# Mutations of a minibinder against an Rsd/AlgQ family anti-sigma factor

A surface that mixes exposed nonpolar side chains with hydrogen-bonding groups and charges of both signs poses a problem of fit: a binder must cover the nonpolar atoms without stranding polar ones away from water. The Rsd/AlgQ family anti-sigma factor from Halomonadaceae presented such a site, built from helices and adjoining loops.

Target sequence: MDKAAYHKRWDQLEQMQREYSNLPESGVENLEALHKMLVNTFREFVVACYCDHWRDAYRGAAFPLDSDREVLIARAIKAHHWTPGIATSLSSYDLALSLIDELATFTLTEMAVHVSYMNLQALPKADYQALIQPHE

Starting 70-residue minibinder: MSERMEKVQAIYRRAAASGLDFEEFAEAIRLGLEALAEREGSDPELDQAIENASFEPLRERYAASLEALQ

Backbone model:
Amino acid sequence: MDKAAYHKRWDQLEQMQREYSNLPESGVENLEALHKMLVNTFREFVVACYCDHWRDAYRGAAFPLDSDREVLIARAIKAHHWTPGIATSLSSYDLALSLIDELATFTLTEMAVHVSYMNLQALPKADYQALIQPHE
Amino acid sequence: MSERMEKVQAIYRRAAASGLDFEEFAEAIRLGLEALAEREGSDPELDQAIENASFEPLRERYAASLEALQ
């Protein structure tokens, strides 16, 4: 995935987080909400990149994994030995939560780190360095 | 104002509103402009904005942005 594609994915995730937080598009009236929105966007971006990694690893499998939810379902079944019925009953959030140990050790690609770094610029330096450092 | 320059101004506004010191502000502006170029491609207007994101122009914008927010 190239830089432009990573940026577009970040923008989509950030917009979703703004809508969840009821922040205006400018987002400047509530500094703490802006920072929380950016941290949450980064966390969702890590999950999206994790799903890209496993989608690519599963390329050529009998079952196409077109959405991030389908990847999360497949990984959750593998990790927990769940039936498909159990995994498909969970939200994408709960599926990702069930994979927290895998996500904690997952390392972003250099390009994804670069895009994250550039889009976290509104956080204080110590804060975005804490988010990025595990992936460097 | 052009759509591209509206995005450049939004980058400055977000950075100014983020409680950053000057060094953090300057880095946030430069990285934000470079991200815009990576996202949408560059043009002469954006190239000039990136060139202008150097010490003296940024100090003036930082001071003005603090006054505008306070």

Each candidate was made from the current lead, the best design up to that point, and compared with it. All structures and effects on binding came from computation, not from experiment.

## 1. R13P, A35W and E38S

The first candidate combined R13P in helix 1 with A35W and E38S in helix 2. Binder Arg13 had grazed target Ser26, and Ala35 had rested on target Met118. Glu38 had formed a salt bridge with target Lys3, hydrogen-bonded to His7 and His114, and packed against Met118.

The interface was predicted to become weaker, and no reliable binding pose emerged. Proline in a helix, added bulk and lost polar bonds could each have contributed.

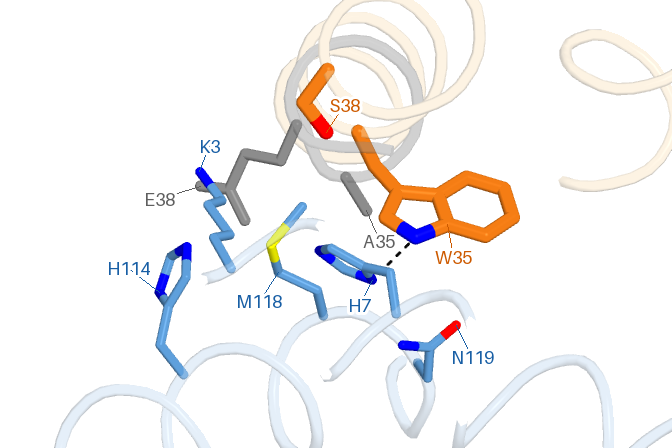
E38S and A35W near target Lys3, His7, His114 and Met118, with old side chains gray, new ones orange and target residues blue. In every panel, a dashed line is a polar contact in that particular model; the discussion ignores those that don't recur across predictions.

## 2. G19N

G19N replaced a loop glycine that had only brushed target Leu31. Versus the current lead, the variant was predicted to be about an equally good binder. Asn19 packed against that leucine, but the added contact apparently brought no net benefit, and the mutation was not kept.

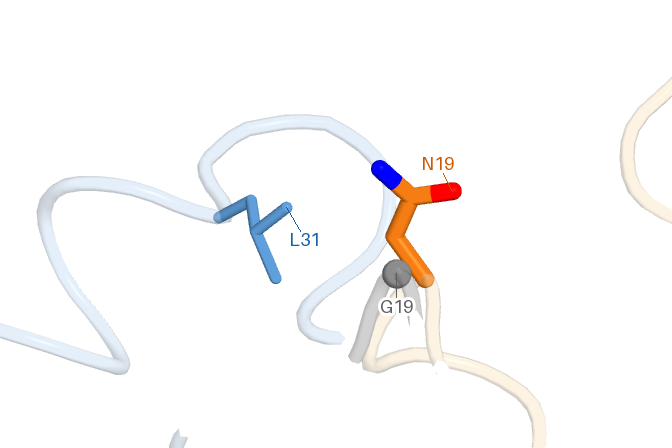
G19N beside target Leu31.

## 3. A35W

A35W alone enlarged the helix 2 alanine lying against target Met118. Computed binding was worse than that of the current lead, and the binder could not be placed with confidence. The indole ring probably needed more room than this position offered.

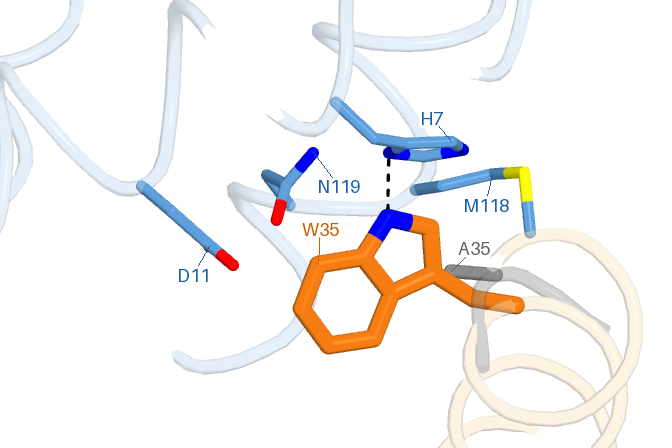
A35W with target His7, Asp11, Met118 and Asn119.

## 4. A16I, E27Q and L31V

This candidate carried A16I in helix 1 and E27Q and L31V in helix 2. Binder Ala16 had made no steady target contact, Glu27 had skimmed target Tyr117, and binder Leu31 had packed against target Tyr117 and Met118.

The variant was expected to bind far more tightly and became the current lead, with all three mutations carried forward. Gln27 hydrogen-bonded to target Tyr117 and Gln121, Val31 lay against target Met118 and Gln121, and Ile16 stayed out of steady contact. A neutral amide can both donate and accept hydrogen bonds and costs less to bury than a carboxylate, while the shorter valine may have allowed a closer approach. The gain could not be assigned to any one mutation.

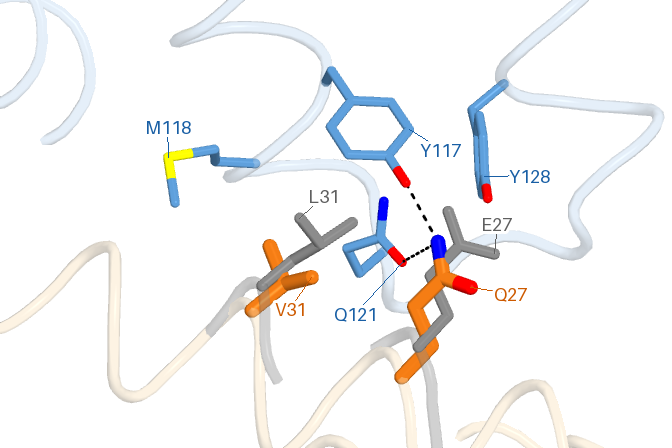
L31V and E27Q with target Tyr117, Met118, Gln121 and Tyr128.

## 5. A35Q

A35Q put a longer, polar side chain where alanine had met target Met118. Predicted recognition of the target was far poorer than in the current lead, with no dependable pose. Since both glutamine and tryptophan were unfavorable here, size seemed the likely constraint.

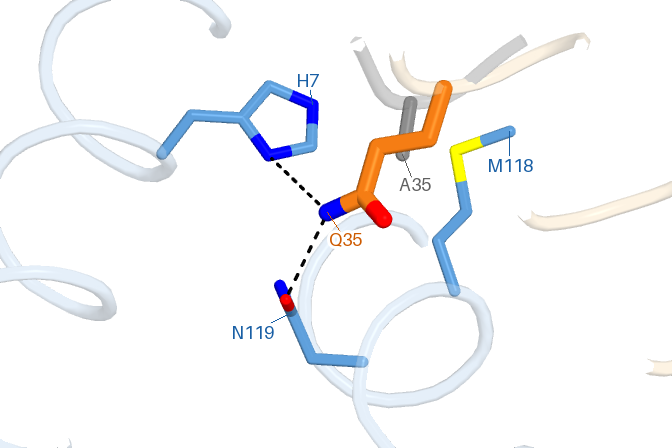
A35Q with target His7, Met118 and Asn119.

## 6. A17R, A35E and E38Q

A17R changed a helix 1 alanine in marginal contact with target Leu31. It came with A35E, over target Met118, and E38Q, at the glutamate paired with target Lys3.

Under these mutations, the modelled interface became far weaker, and its geometry was uncertain. Crowding at binder position 35 and loss of the salt bridge were plausible causes, though the new arginine could also have interfered.

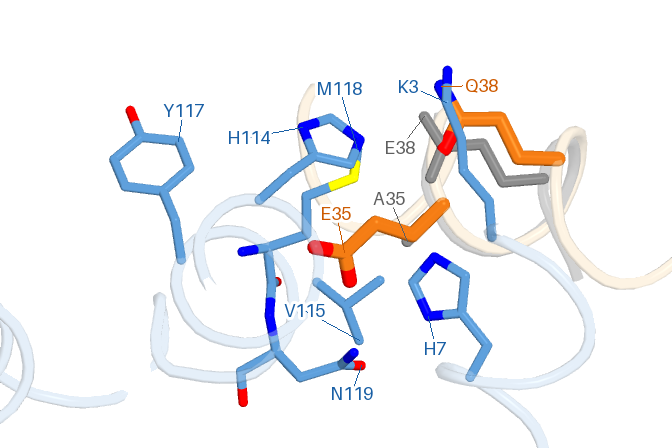
E38Q and A35E, laid onto the earlier design's pose, near target Lys3, His7, His114 and Met118.

## 7. R14Q, Q27F and R39K

R14Q, Q27F and R39K altered polar contacts on helices 1 and 2. Binder Arg14 had formed a salt bridge with target Glu14, and Gln27 had hydrogen-bonded to target Tyr117 and Gln121. Arg39 had paired with target Asp11, leaned on His7 and hydrogen-bonded to Asn119.

The variant was predicted to be much the weaker binder and had no well-defined pose. Glutamine lacks arginine's charge, phenylalanine lacks an amide and lysine offers fewer hydrogen bonds than arginine, so all three sites may have suffered.

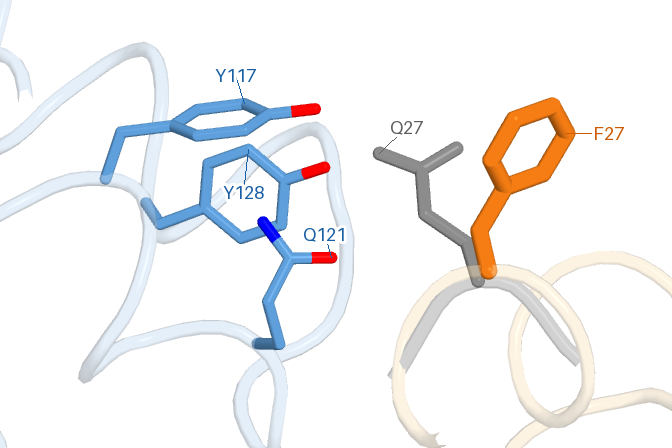
Q27F, superposed on the earlier design's pose, with target Tyr117, Gln121 and Tyr128.

## 8. A17S, G19L and E34P

A17S, G19L and E34P changed the fringe of the interface. Binder Ala17 and Gly19 had lightly touched target Leu31, as Glu34 had target Met118.

Computed binding was far worse than that of the current lead, and no new contacts could be trusted. Proline, which lacks a backbone amide hydrogen, may have distorted helix 2, although its effect was not isolated.

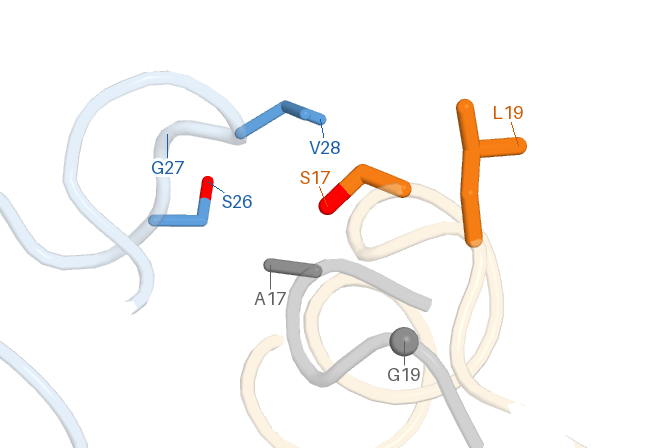
A17S and G19L, overlaid on the earlier design's pose, near target Ser26, Gly27 and Val28.

## 9. Q27R, V31E and E34Q

Q27R, V31E and E34Q redistributed charge along helix 2. Gln27 had bonded to target Tyr117 and Gln121, Val31 had covered target Met118 and Gln121, and Glu34 had just reached that methionine.

The candidate was expected to bind far more weakly, and its placement was unresolved. A carboxylate against methionine would be costly to strip of water, and arginine may not have reproduced the amide's hydrogen bonds.

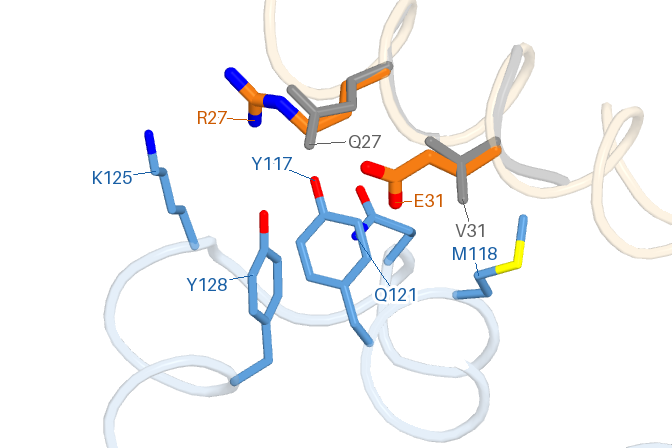
Q27R and V31E, set on the earlier design's pose, near target Tyr117, Met118, Gln121 and Lys125.

## 10. Q27M

Q27M exchanged the glutamine bonded to target Tyr117 and Gln121 for a nonpolar residue of similar size. Modelled recognition was far poorer than in the current lead, and no convincing complex formed. This single change suggested that the position needed hydrogen bonding, and that filling the space was not enough.

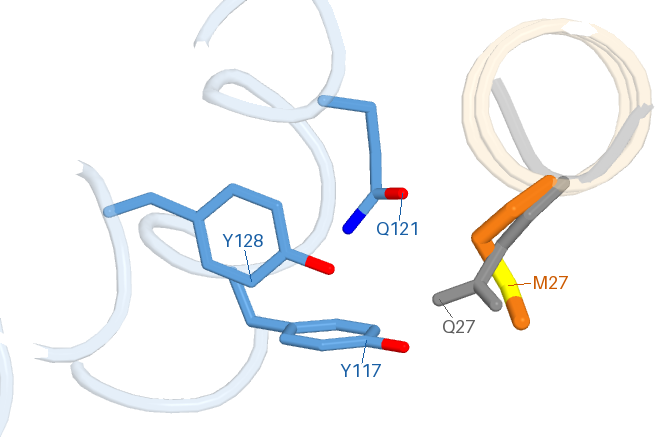
Q27M, laid onto the earlier design's pose, with target Tyr117, Gln121 and Tyr128.

## 11. E24Y, E34V and R39T

E24Y, E34V and R39T spanned helix 2. Binder Glu24 had hydrogen-bonded to the backbone of target Lys125, Glu34 had grazed target Met118, and Arg39 had paired with target Asp11.

The interface was predicted to become much weaker, with no reliable pose. Polar anchors at both ends of the helix may have been lost, and the β-branched valine and threonine may also have destabilized it.

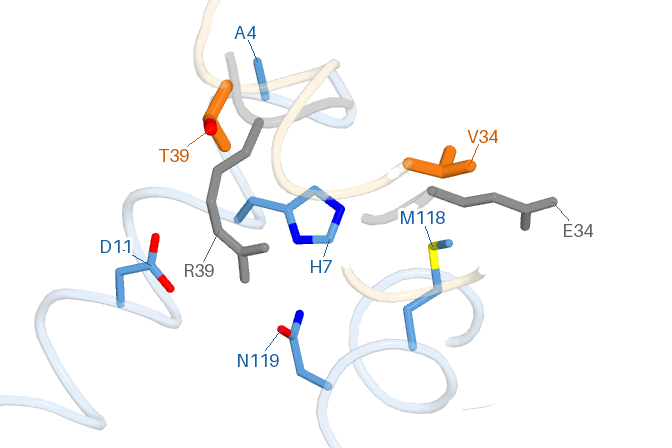
R39T and E34V, superposed on the earlier design's pose, near target His7, Asp11, Met118 and Asn119.

## 12. E34D, E38Q and R39K

E34D, E38Q and R39K each substituted a close chemical relative. Binder Glu34 had brushed target Met118, while Glu38 and Arg39 had made the salt bridges to target Lys3 and Asp11.

Versus the current lead, this was computed to be a far weaker binder, and its contacts could not be established. The site may require exact charge and geometry, though aspartate's lower helix propensity offered another explanation.

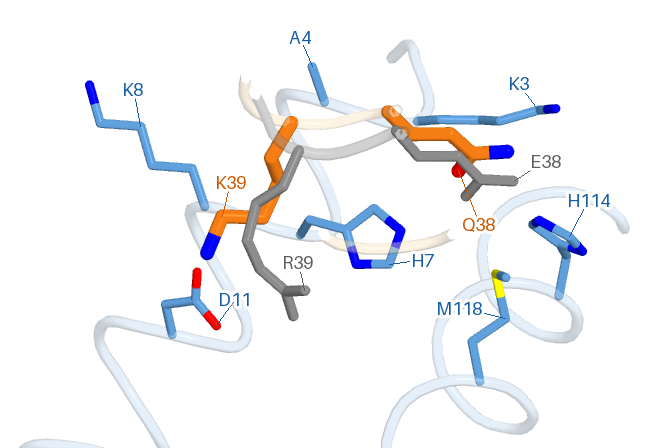
R39K and E38Q, overlaid on the earlier design's pose, near target Lys3, His7, Asp11 and His114.

## 13. L20N

L20N replaced a loop leucine that had rested against target Ala122. Predicted binding was worse than that of the current lead. Asn20 made no steady contact with the target, probably because an amide is better satisfied by water than by alanine's methyl group.

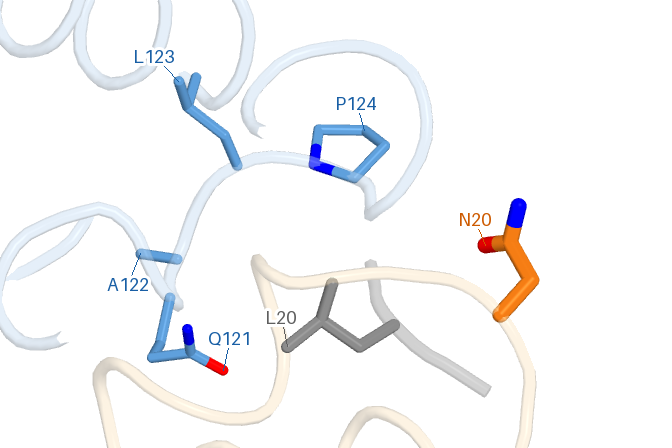
L20N beside target Gln121, Ala122, Leu123 and Pro124.

## 14. F55D

F55D introduced a negative charge in helix 4, where Phe55 had made no steady target contact. The variant was expected to bind more tightly and became the current lead. Asp55 likewise lay away from the target, so contacts did not explain the gain. An effect on the binder's own fold or surface was possible.

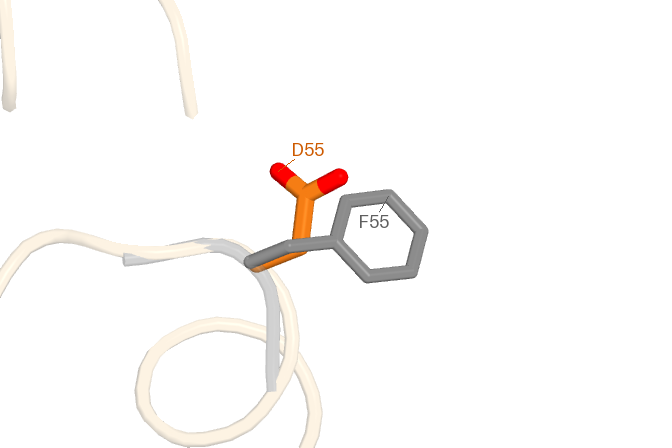
F55D, with no target residue close enough to be drawn.

## 15. A28L

A28L enlarged a helix 2 alanine that had sat against target Gln121. Computed recognition was far poorer than in the current lead. Leu28 reached both Gln121 and Ala122 of the target, but other contacts disappeared: binder Arg14 with target Leu34, Ser18 with target Ala122, and Glu24 with the backbone of target Lys125. The leucine probably acted as a wedge between the surfaces.

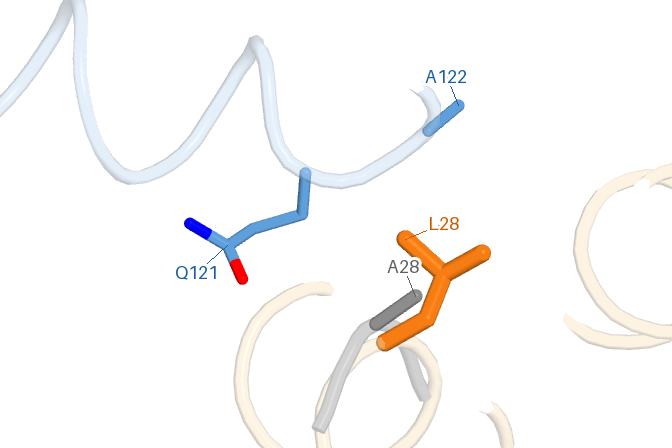
A28L with target Gln121 and Ala122.

## 16. E38G

E38G removed the side chain that had engaged target Lys3, His7, His114 and Met118. The modelled interface became far weaker, and the binder had no clear placement. Glycine could supply none of those side-chain interactions and may also have loosened the helix.

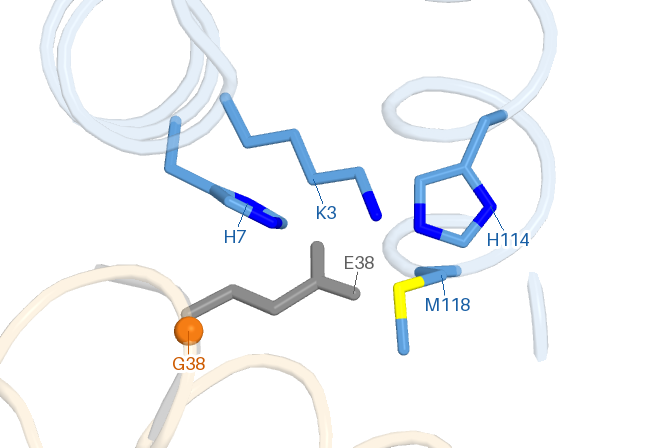
E38G, set on the earlier design's pose, with target Lys3, His7, His114 and Met118.

## 17. R14K

R14K exchanged one positive residue for another in helix 1. Binder Arg14 had paired with target Glu14, close to the like charge of target Arg18, and packed against target Leu34 and Ala122.

The variant was predicted to be much the weaker binder. Lys14 kept the salt bridge, the proximity to Arg18 and the Ala122 contact, but no longer packed against Leu34. Arginine's reach and flat guanidinium group therefore seemed to matter beyond its charge.

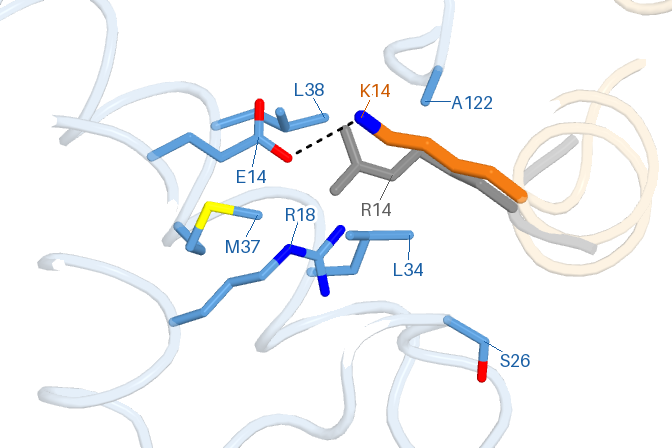
R14K near target Glu14, Arg18, Leu34 and Ala122.

## 18. E38P

E38P placed proline in helix 2, where glutamate had bonded to target Lys3, His7 and His114. Computed binding was far worse than that of the current lead, with no trustworthy pose. Loss of those polar bonds was again a likely cause, perhaps compounded by backbone distortion.

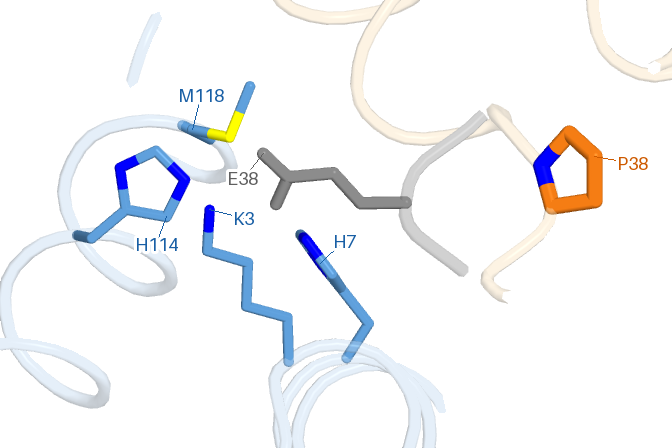
E38P, laid onto the earlier design's pose, with target Lys3, His7, His114 and Met118.

## 19. E38R

E38R reversed the charge that had faced target Lys3, His7 and His114. The candidate was expected to bind far more weakly, and its bound geometry remained uncertain. Arginine may have repelled the lysine. Together with the glycine and proline variants, this pointed to a need for the carboxylate.

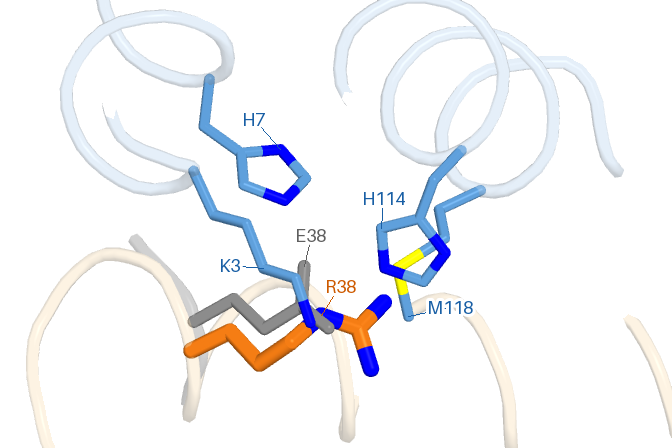
E38R, superposed on the earlier design's pose, with target Lys3, His7, His114 and Met118.

## The best design and the target's preferences

Candidate 14, carrying A16I, E27Q, L31V and F55D, was the best design overall and was predicted to bind far better than the start. In its confidently modelled interface, Gln27 also hydrogen-bonded to target Tyr128, while Arg39 no longer bonded to target Asn119.

Final sequence: MSERMEKVQAIYRRAIASGLDFEEFAQAIRVGLEALAEREGSDPELDQAIENASDEPLRERYAASLEALQ

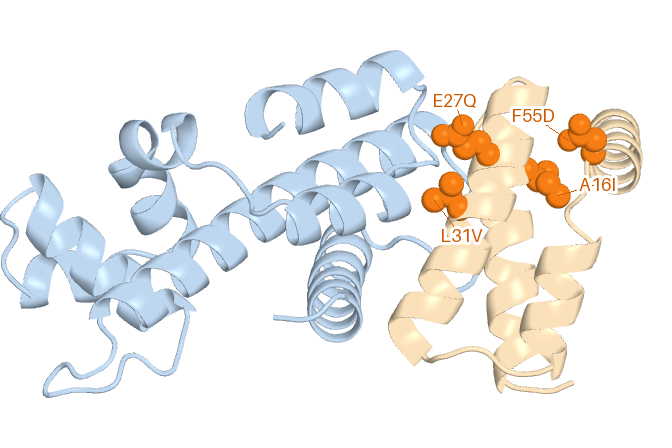
The whole final complex, with the target pale blue, the binder pale orange and side chains that differ from the start as orange spheres.

The predictions favored a compact nonpolar center on binder helix 2, with Ala28, Val31 and Ala35 lying against target Met118 and Gln121. On one side, they favored a hydrogen-bonding amide at binder position 27, with Glu24 reaching the target backbone. On the other, they favored glutamate at 38 for target Lys3, His7 and His114, and arginine at 39 for target Asp11. Outside this helix, the preferred residues were arginine at 14 and a nonpolar leucine at 20, which joined Ser18 around target Ala122. Aspartate at 55 helped without a steady contact. Evidence for binder positions 24, 31 and 39 was less direct, because they changed only alongside other mutations.

The predictions argued against larger side chains at binder positions 28 and 35, loss of the amide at 27 or the carboxylate at 38, lysine at 14 and, less conclusively, proline in the contacting helices.